Mutations in a nanobody directed at an archaeal MJ1316 domain protein

The target was the MJ1316 RNA cyclic group end recognition domain-containing protein from Archaea, possibly a single domain of it. Its site comprised Y62 and K63 in helix, S28, Y51 and R58 to P60 in strands, and the loop residues D29 to T31, R49, R50, H56 and A57.

Target sequence: MARSAREVLNALRWRNGFGLARAEIWVSDRTRPGAMRVVPGAEVTELGRRYFSTAHARIPYYKILRILYAAEVLFERKTPGR

Starting nanobody (VHH): EVQLVESGGGVVQPGGSLRLSCVASRITVSRNDMAWYRQTPGNQRDWLATIDDDGELSYADSVKGRFTVSRDNAKNTVYLQMNSLRPEDTALYYCRDELYDYWGQGTLVTVSS

The two are predicted to dock like this:
């Protein structure tokens, strides 16, 4: 059973032994080299229904490509890259 | 090529109102999450409001109750109604397509007495 990006972020935020602040969230962004940017988990201020927020942005969960925690991939979108 | 063109900016007094428009081409605003951002010099762009593909609205705390995002699907246009404007609302205002990461050129709003 595959977890959604939202479920992974909530698990990191609320489960014992984890800390969202230590995560790296890879987000698609066509304006950047490599078509992605990294949002540190420490910048996340709110986990909403369809979006997560930072101080400056509200980012839809569907933009998340990967979630890394302690160098492990906890979420990866299995899109062909197109 | 996708284009987003903002308009409606100008100079207003504190307490005034403006309506910004964002006309889109080669994307359909009702099929995308469309958002408004603003930017002051030396700072990054800050999210203000979103109208998603289902028509659900969301707002940053700094503008909630004062700004309203809406759209007119027949005109392929997104609006930002700005009421009770304050000097700190002075900024360059951008429309953005969240799915494809397109931005407009921006429209300038100056709130000054």
């Amino acid at each position: 059973m595959a977890r959604s990006a939202r479920e992974v972020l909530n698990a990191l935020r609320w489960r014992n032994g984890f800390g969202l602040a230590r995560a790296e969230i890879w987000v698609s962004d066509r304006t950047r080299p490599g078509a992605m940017r990294v949002v540190p988990g420490a910048e996340v201020t709110e986990l909403g229904r369809r979006y997560f927020s930072t101080a400056h942005a509200r980012i839809p969960y569907y933009k998340i490509l990967r979630i890394l925690y302690a160098a492990e991939v906890l979420f990866e979108r299995k899109t062909p890259g197109r | 090529e996708v284009q987003l063109v903002e308009s409606g900016g100008g100079v207003v007094q504190p307490g005034g109102s403006l309506r910004l428009s964002c006309v889109a081409s080669r994307i359909t605003v009702s099929r995308n999450d469309m958002a408004w951002y603003r930017q002051t010099p030396g700072n990054q762009r800050d999210w203000l409001a979103t109208i998603d593909d289902d028509g659900e609205l969301s707002y940053a705390d700094s503008v909630k109750g004062r700004f309203t995002v809406s759209r007119d699907n027949a005109k392929n246009t997104v609006y930002l109604q700005m009421n009770s404007l304050r000097p700190e609302d002075t900024a360059l205002y951008y429309c953005r397509d969240e799915l494809y990461d397109y931005w407009g050129q921006g429209t300038l709003v100056t709130v000054s007495s």

Residues are numbered sequentially along each chain, not by an antibody scheme. All structures and effects on binding came from computation rather than experiment.

In the starting model, the binder's CDR1 and CDR2 presented acidic side chains to the target's R49 and R50. Its framework residues Q44, D46 and W47 lay along the target's H56 to R58, and its CDR3 reached the target's D29, R30, Y62 and K63.

Step 1. E98F, in CDR3, was evaluated and gave a looser predicted binder than the starting design. The binder's E98 had made a backbone hydrogen bond with the target's K63. Phenylalanine could in principle keep such a bond, so its bulky, nonpolar ring was the likelier problem, but the variant had no reliable pose to check.

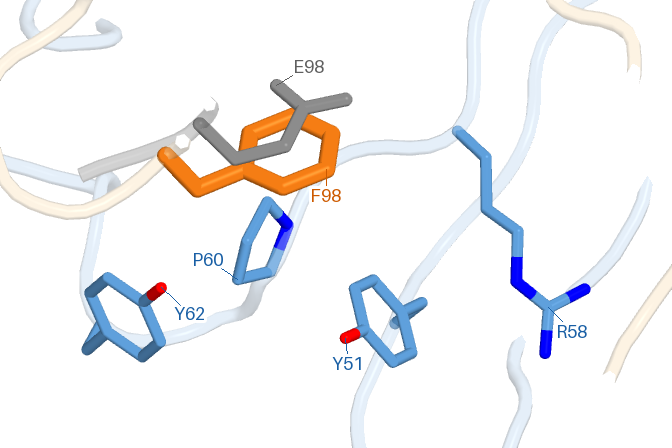
E98F near the target's Y51, R58, P60 and Y62, with the old side chain gray, the new one orange and target residues blue. Dashes in these pictures mark polar contacts in a single prediction; the text goes by what most predictions agree on, which may be fewer bonds.

Step 2. With D101P, also in CDR3, the binder was predicted to bind far less readily. D101 had formed a salt bridge with the target's K63, hydrogen-bonded to the backbone of R30 and rested against D29 despite their like charges. Proline removed the charge and would have constrained the loop, and the complex could not be modelled with confidence.

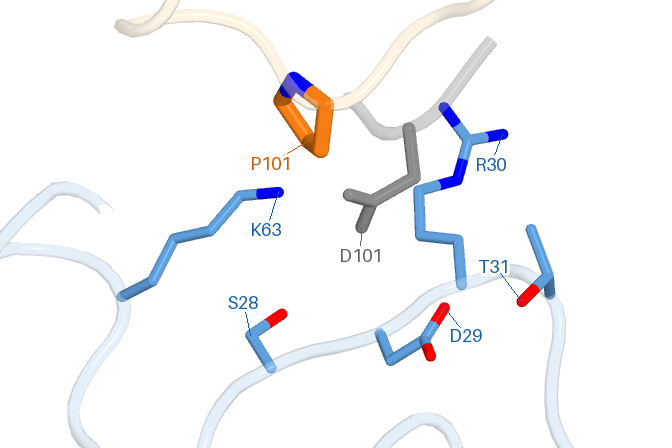
D101P with the target's S28 to T31 and K63.

Step 3. By the model's reckoning, D101Y was a much weaker binder than the best design so far, still the original. No dependable pose emerged. Tyrosine can hydrogen-bond, but a large neutral ring was probably a poor substitute for a compact carboxylate linking the target's R30 backbone and K63.

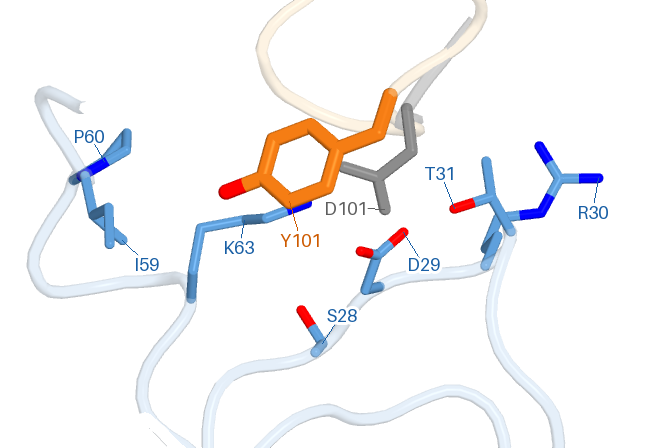
D101Y laid onto the earlier design's pose, with the target's S28 to T31, I59, P60 and K63.

Step 4. The predicted outcome of T50I, in CDR2, was a loss of target engagement. The binder's T50 had only grazed the target's Y51. Isoleucine offered more nonpolar surface for that ring at the cost of a hydroxyl, but its placement was uncertain, and so faint an original contact did not explain the loss.

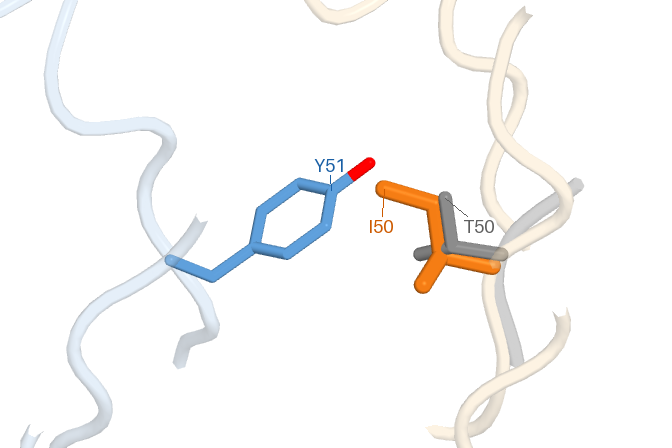
T50I beside the target's Y51.

Step 5. D33M, in CDR1, gave a looser predicted binder than the best design so far. D33 had formed a salt bridge with the target's R50, hydrogen-bonded to Y51 and Y62, and leaned on Y62. Methionine might pack against tyrosines but could not replace those polar bonds, a plausible cause of the decline. The variant's pose was unresolved.

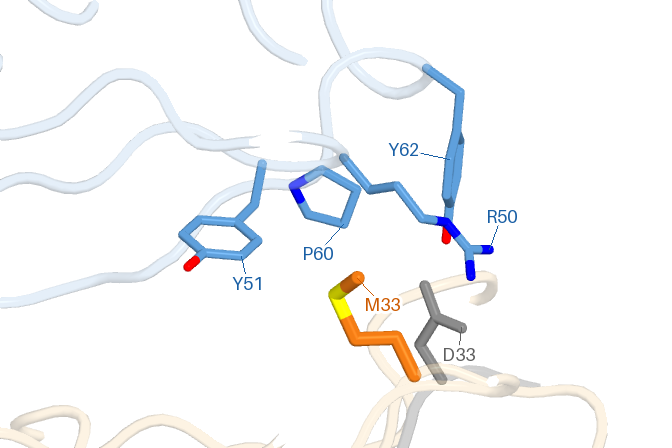
D33M among the target's R50, Y51, P60 and Y62.

Step 6. Carrying D101Q, the binder was expected to bind much less readily, and it had no trustworthy pose. Glutamine kept the ability to hydrogen-bond but was longer and uncharged. Polarity alone apparently could not stand in for the aspartate's bonds to the target's K63 and R30 backbone.

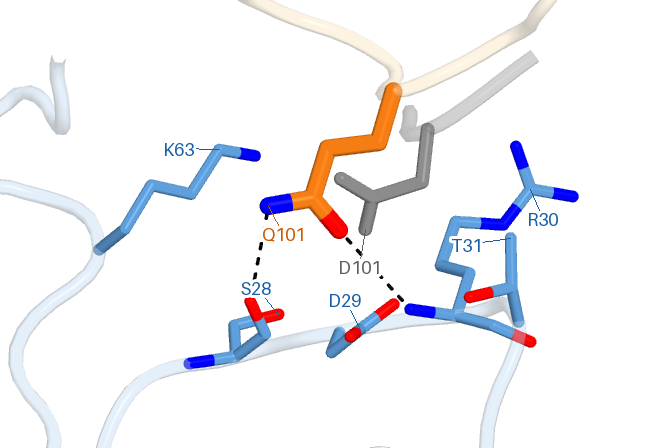
D101Q with the target's S28 to T31 and K63.

Step 7. The model rated D101A a far weaker binder than the best design so far and could not place it confidently. Alanine was unlikely to crowd anything, so the result pointed to the missing carboxylate. Any relief from repulsion by the target's D29 seemed small beside the loss of the K63 and R30 bonds.

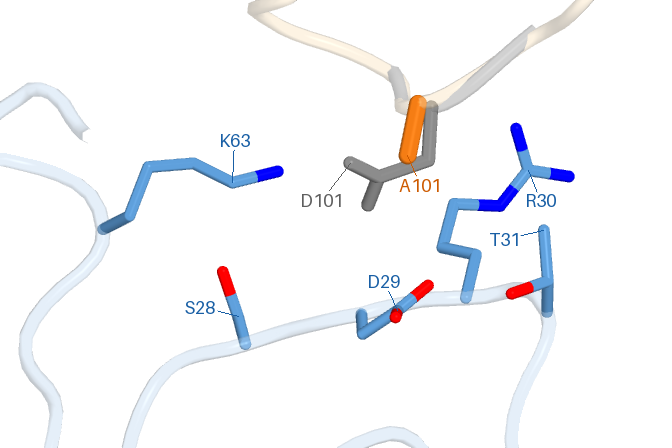
D101A laid onto the earlier design's pose, with the target's S28 to T31 and K63.

Step 8. The computed outcome of D33E was a large loss of engagement, with no settled pose. Glutamate preserved the charge that had paired with the target's R50 but carried it one carbon farther out. Together with D33M, this suggested that the space by the target's Y51 and Y62 needed a short polar side chain, and that charge alone was insufficient.

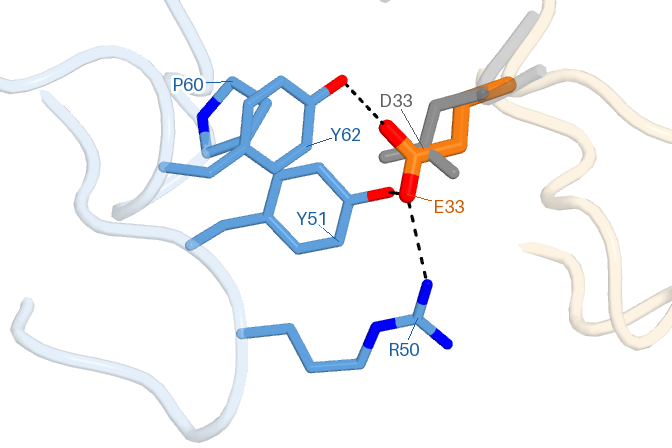
D33E among the target's R50, Y51, P60 and Y62.

Step 9. D53F, in CDR2, was predicted to bind about as tightly as the best design so far and was not kept. The aspartate's salt bridge with the target's R50 gave way to phenylalanine packing against the same arginine. Elsewhere, the binder's Y102 lost its hydrogen bond to the target's R30. Either the new packing compensated or these bonds had contributed little.

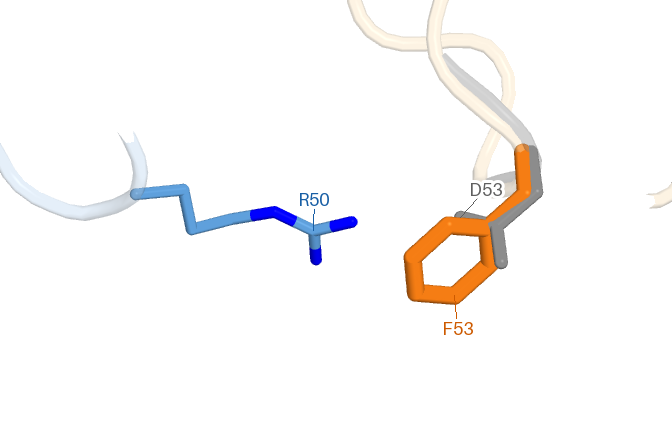
D53F beside the target's R50.

Step 10. With L99D, in CDR3, the binder was modelled as binding far less readily. L99 had lain against the target's Y62. No reliable pose was found for the aspartate, but pressing a charged group against an aromatic ring would probably cost it water without supplying a charged partner.

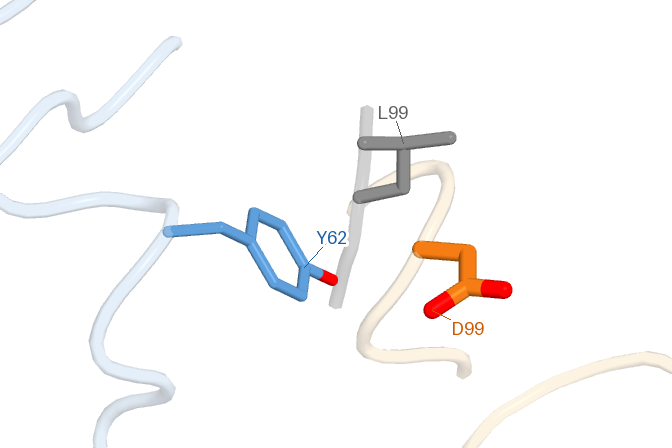
L99D beside the target's Y62.

Step 11. By the model's estimate, D101T was a much weaker binder than the best design so far, and its pose was uncertain. Threonine was close to aspartate in size and had a hydroxyl, yet it could not form a salt bridge with the target's K63. That strengthened the case that charge mattered here.

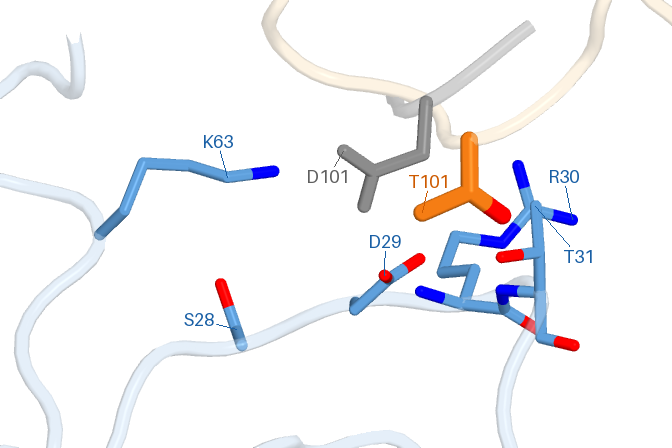
D101T laid onto the earlier design's pose, with the target's S28 to T31 and K63.

Step 12. The predicted effect of Y102E, in CDR3, was a loss of engagement. Y102 had hydrogen-bonded to the target's R30 and packed against it. Glutamate might have paired with that arginine, but no dependable pose showed it doing so. The ring's broad surface may have been worth more than an added opposite charge.

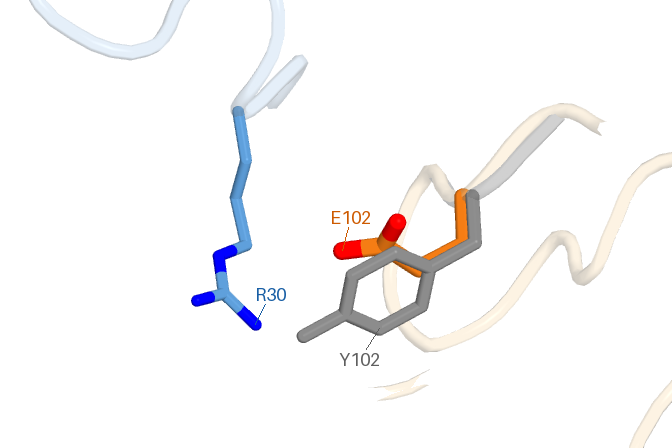
Y102E beside the target's R30.

Step 13. D53G gave a tighter predicted binder and became the best design so far. The salt bridge with the target's R50 disappeared, glycine made no lasting target contact, and the binder's D52 stopped packing against R50. These losses did not explain the gain. Thinning the acidic cluster in CDR2 may have helped, but D53F had also removed the charge without benefit, so glycine's backbone freedom or small size was a likelier cause.

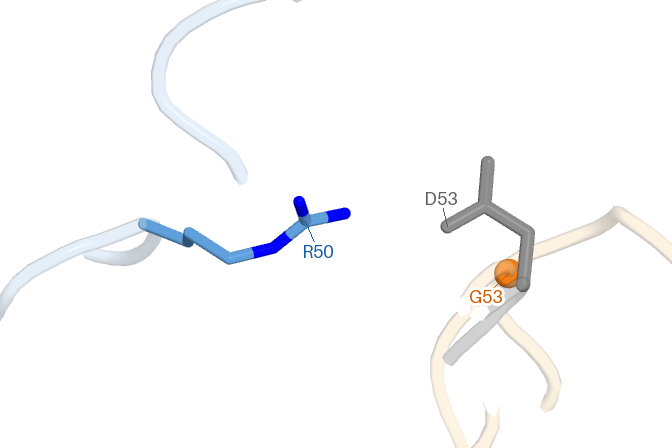
D53G beside the target's R50.

Step 14. With L99A added to the D53G design, the binder was predicted to bind about as before, and the mutation was not retained. Alanine still touched the target's Y62, as leucine had. Set against L99D, this suggested that nonpolar character mattered more than size at this position.

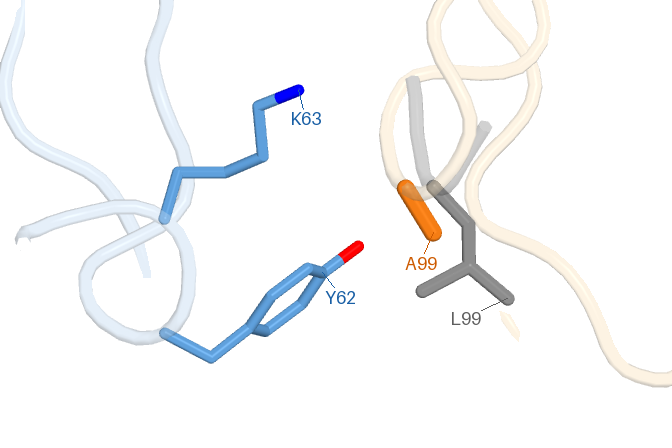
L99A with the target's Y62 and K63.

Step 15. The model judged D101G a far weaker binder than the best design so far and gave it no reliable pose. In the D53G design, D101 had packed against both D29 and R30 of the target while keeping its bonds to K63 and the R30 backbone. Glycine left no side chain for these roles, and any added flexibility evidently did not compensate.

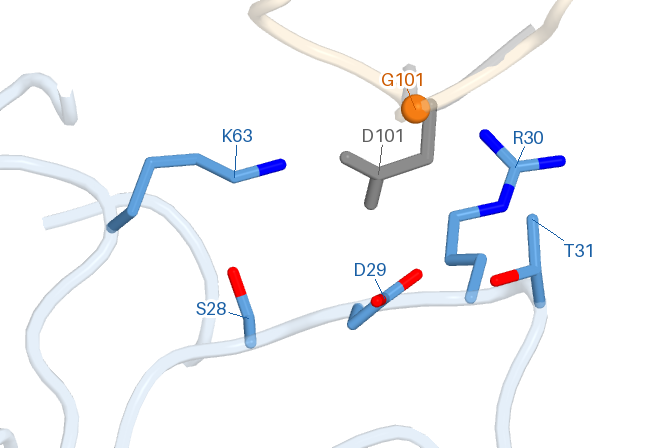
D101G laid onto the earlier design's pose, with the target's S28 to T31 and K63.

Step 16. The computed outcome of R96Y, in CDR3, was improved engagement, and it was carried forward with D53G. The binder's R96 had sat near positive target residues, K63 in the starting model and R37 in the D53G design. Tyrosine removed that like-charge pairing and hydrogen-bonded to K63, while the binder's E98 gained packing against the target's P60. Reduced repulsion and the new contacts could each have contributed.

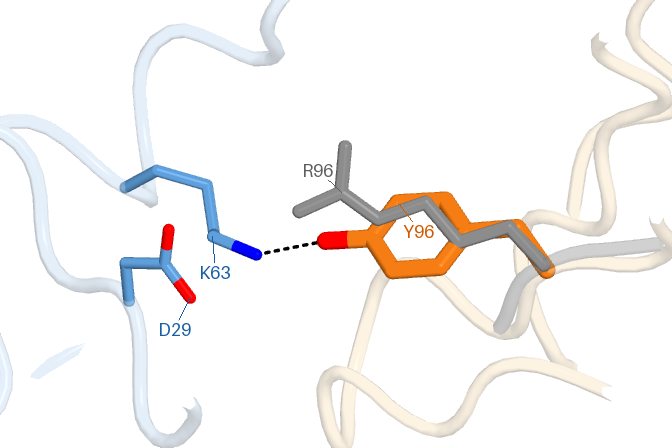
R96Y with the target's D29 and K63.

Step 17. E98Q gave a tighter predicted binder than the best design so far and joined D53G and R96Y. Glutamine preserved the packing against the target's P60 and the backbone hydrogen bond with K63, and it added a hydrogen bond to the backbone of R58. An amide can donate to a backbone carbonyl, which neither a carboxylate nor the phenylalanine of step 1 can do, and this probably accounted for the gain.

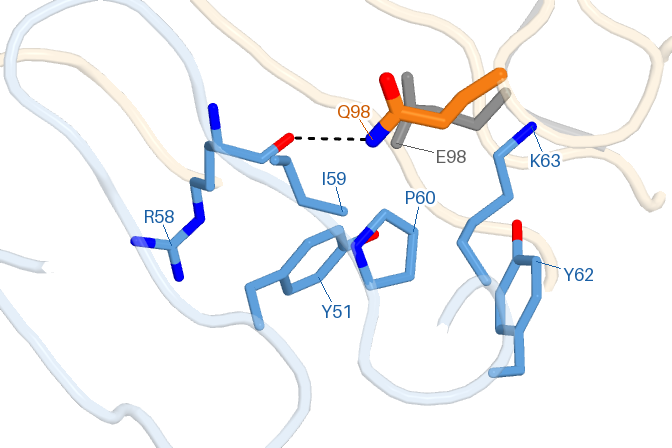
E98Q among the target's Y51, R58 to P60, Y62 and K63.

Step 18. With D52E, in CDR2, the binder was expected to bind about as before, and the mutation was not kept. Glutamate maintained the salt bridge with the target's R50, although the binder's T50 lost its packing against the target's Y51. Unlike position 33, this position seemed to tolerate a longer acid.

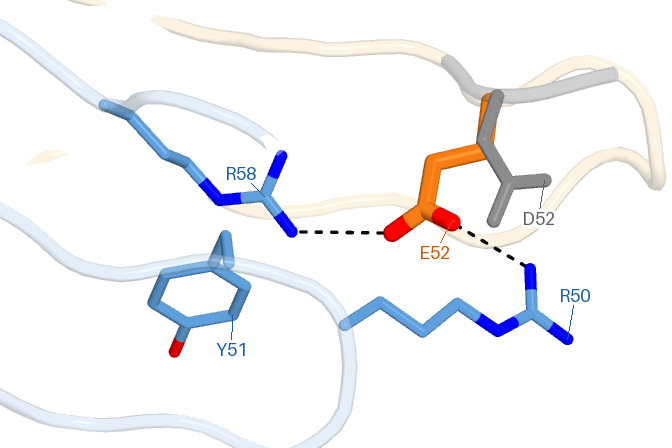
D52E with the target's R50, Y51 and R58.

The best design overall came from step 17 and carried D53G, R96Y and E98Q. It was predicted to bind far better than the start, with a confidently modelled interface.

Final design: EVQLVESGGGVVQPGGSLRLSCVASRITVSRNDMAWYRQTPGNQRDWLATIDGDGELSYADSVKGRFTVSRDNAKNTVYLQMNSLRPEDTALYYCYDQLYDYWGQGTLVTVSS

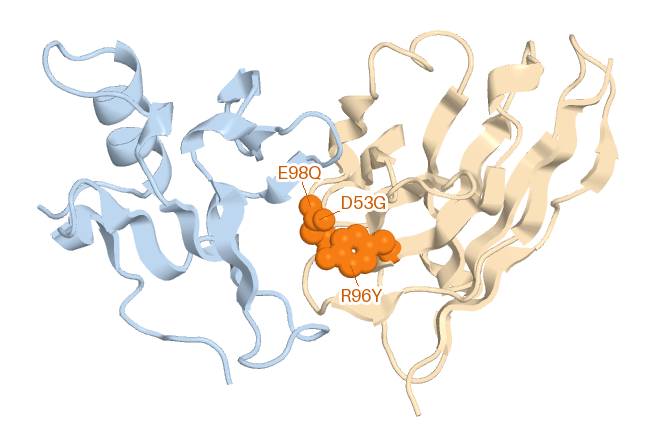
The whole final complex, with the target pale blue, the binder pale orange and side chains that differ from the start as orange spheres.

Against this largely basic site, the predictions favored precisely placed acids, above all the binder's D101, which linked the target's K63 and R30 backbone. Every replacement tried there was strongly disfavored, though all were uncharged. Aspartate was also preferred at binder position 33, where the final model retained its hydrogen bond and packing with the target's Y62 but not its bonds to R50 and Y51. The binder's D52, D54 and E56 paired with the target's R50, with E56 also reaching R49. Either acid served at 52, while glycine was preferred at 53.

In CDR3, the predictions favored glutamine at 98 to reach the target's R58 backbone and a nonpolar residue at 99 against Y62. Tyrosine was preferred to arginine at 96 and to glutamate at 102, although neither tyrosine showed a steady contact in the final model. The binder's T50 lay against the target's Y51, and its framework residues Y37, Q44, D46, W47 and S58, none of them varied, held the target's H56 to R58 stretch.

The changes the predictions argued against were removing the carboxylate at binder position 101, lengthening the side chain at 33, and introducing isoleucine at 50, a bulky ring at 98 or an acid at 99 or 102. They also disfavored leaving a positive charge at 96 near the target's basic residues.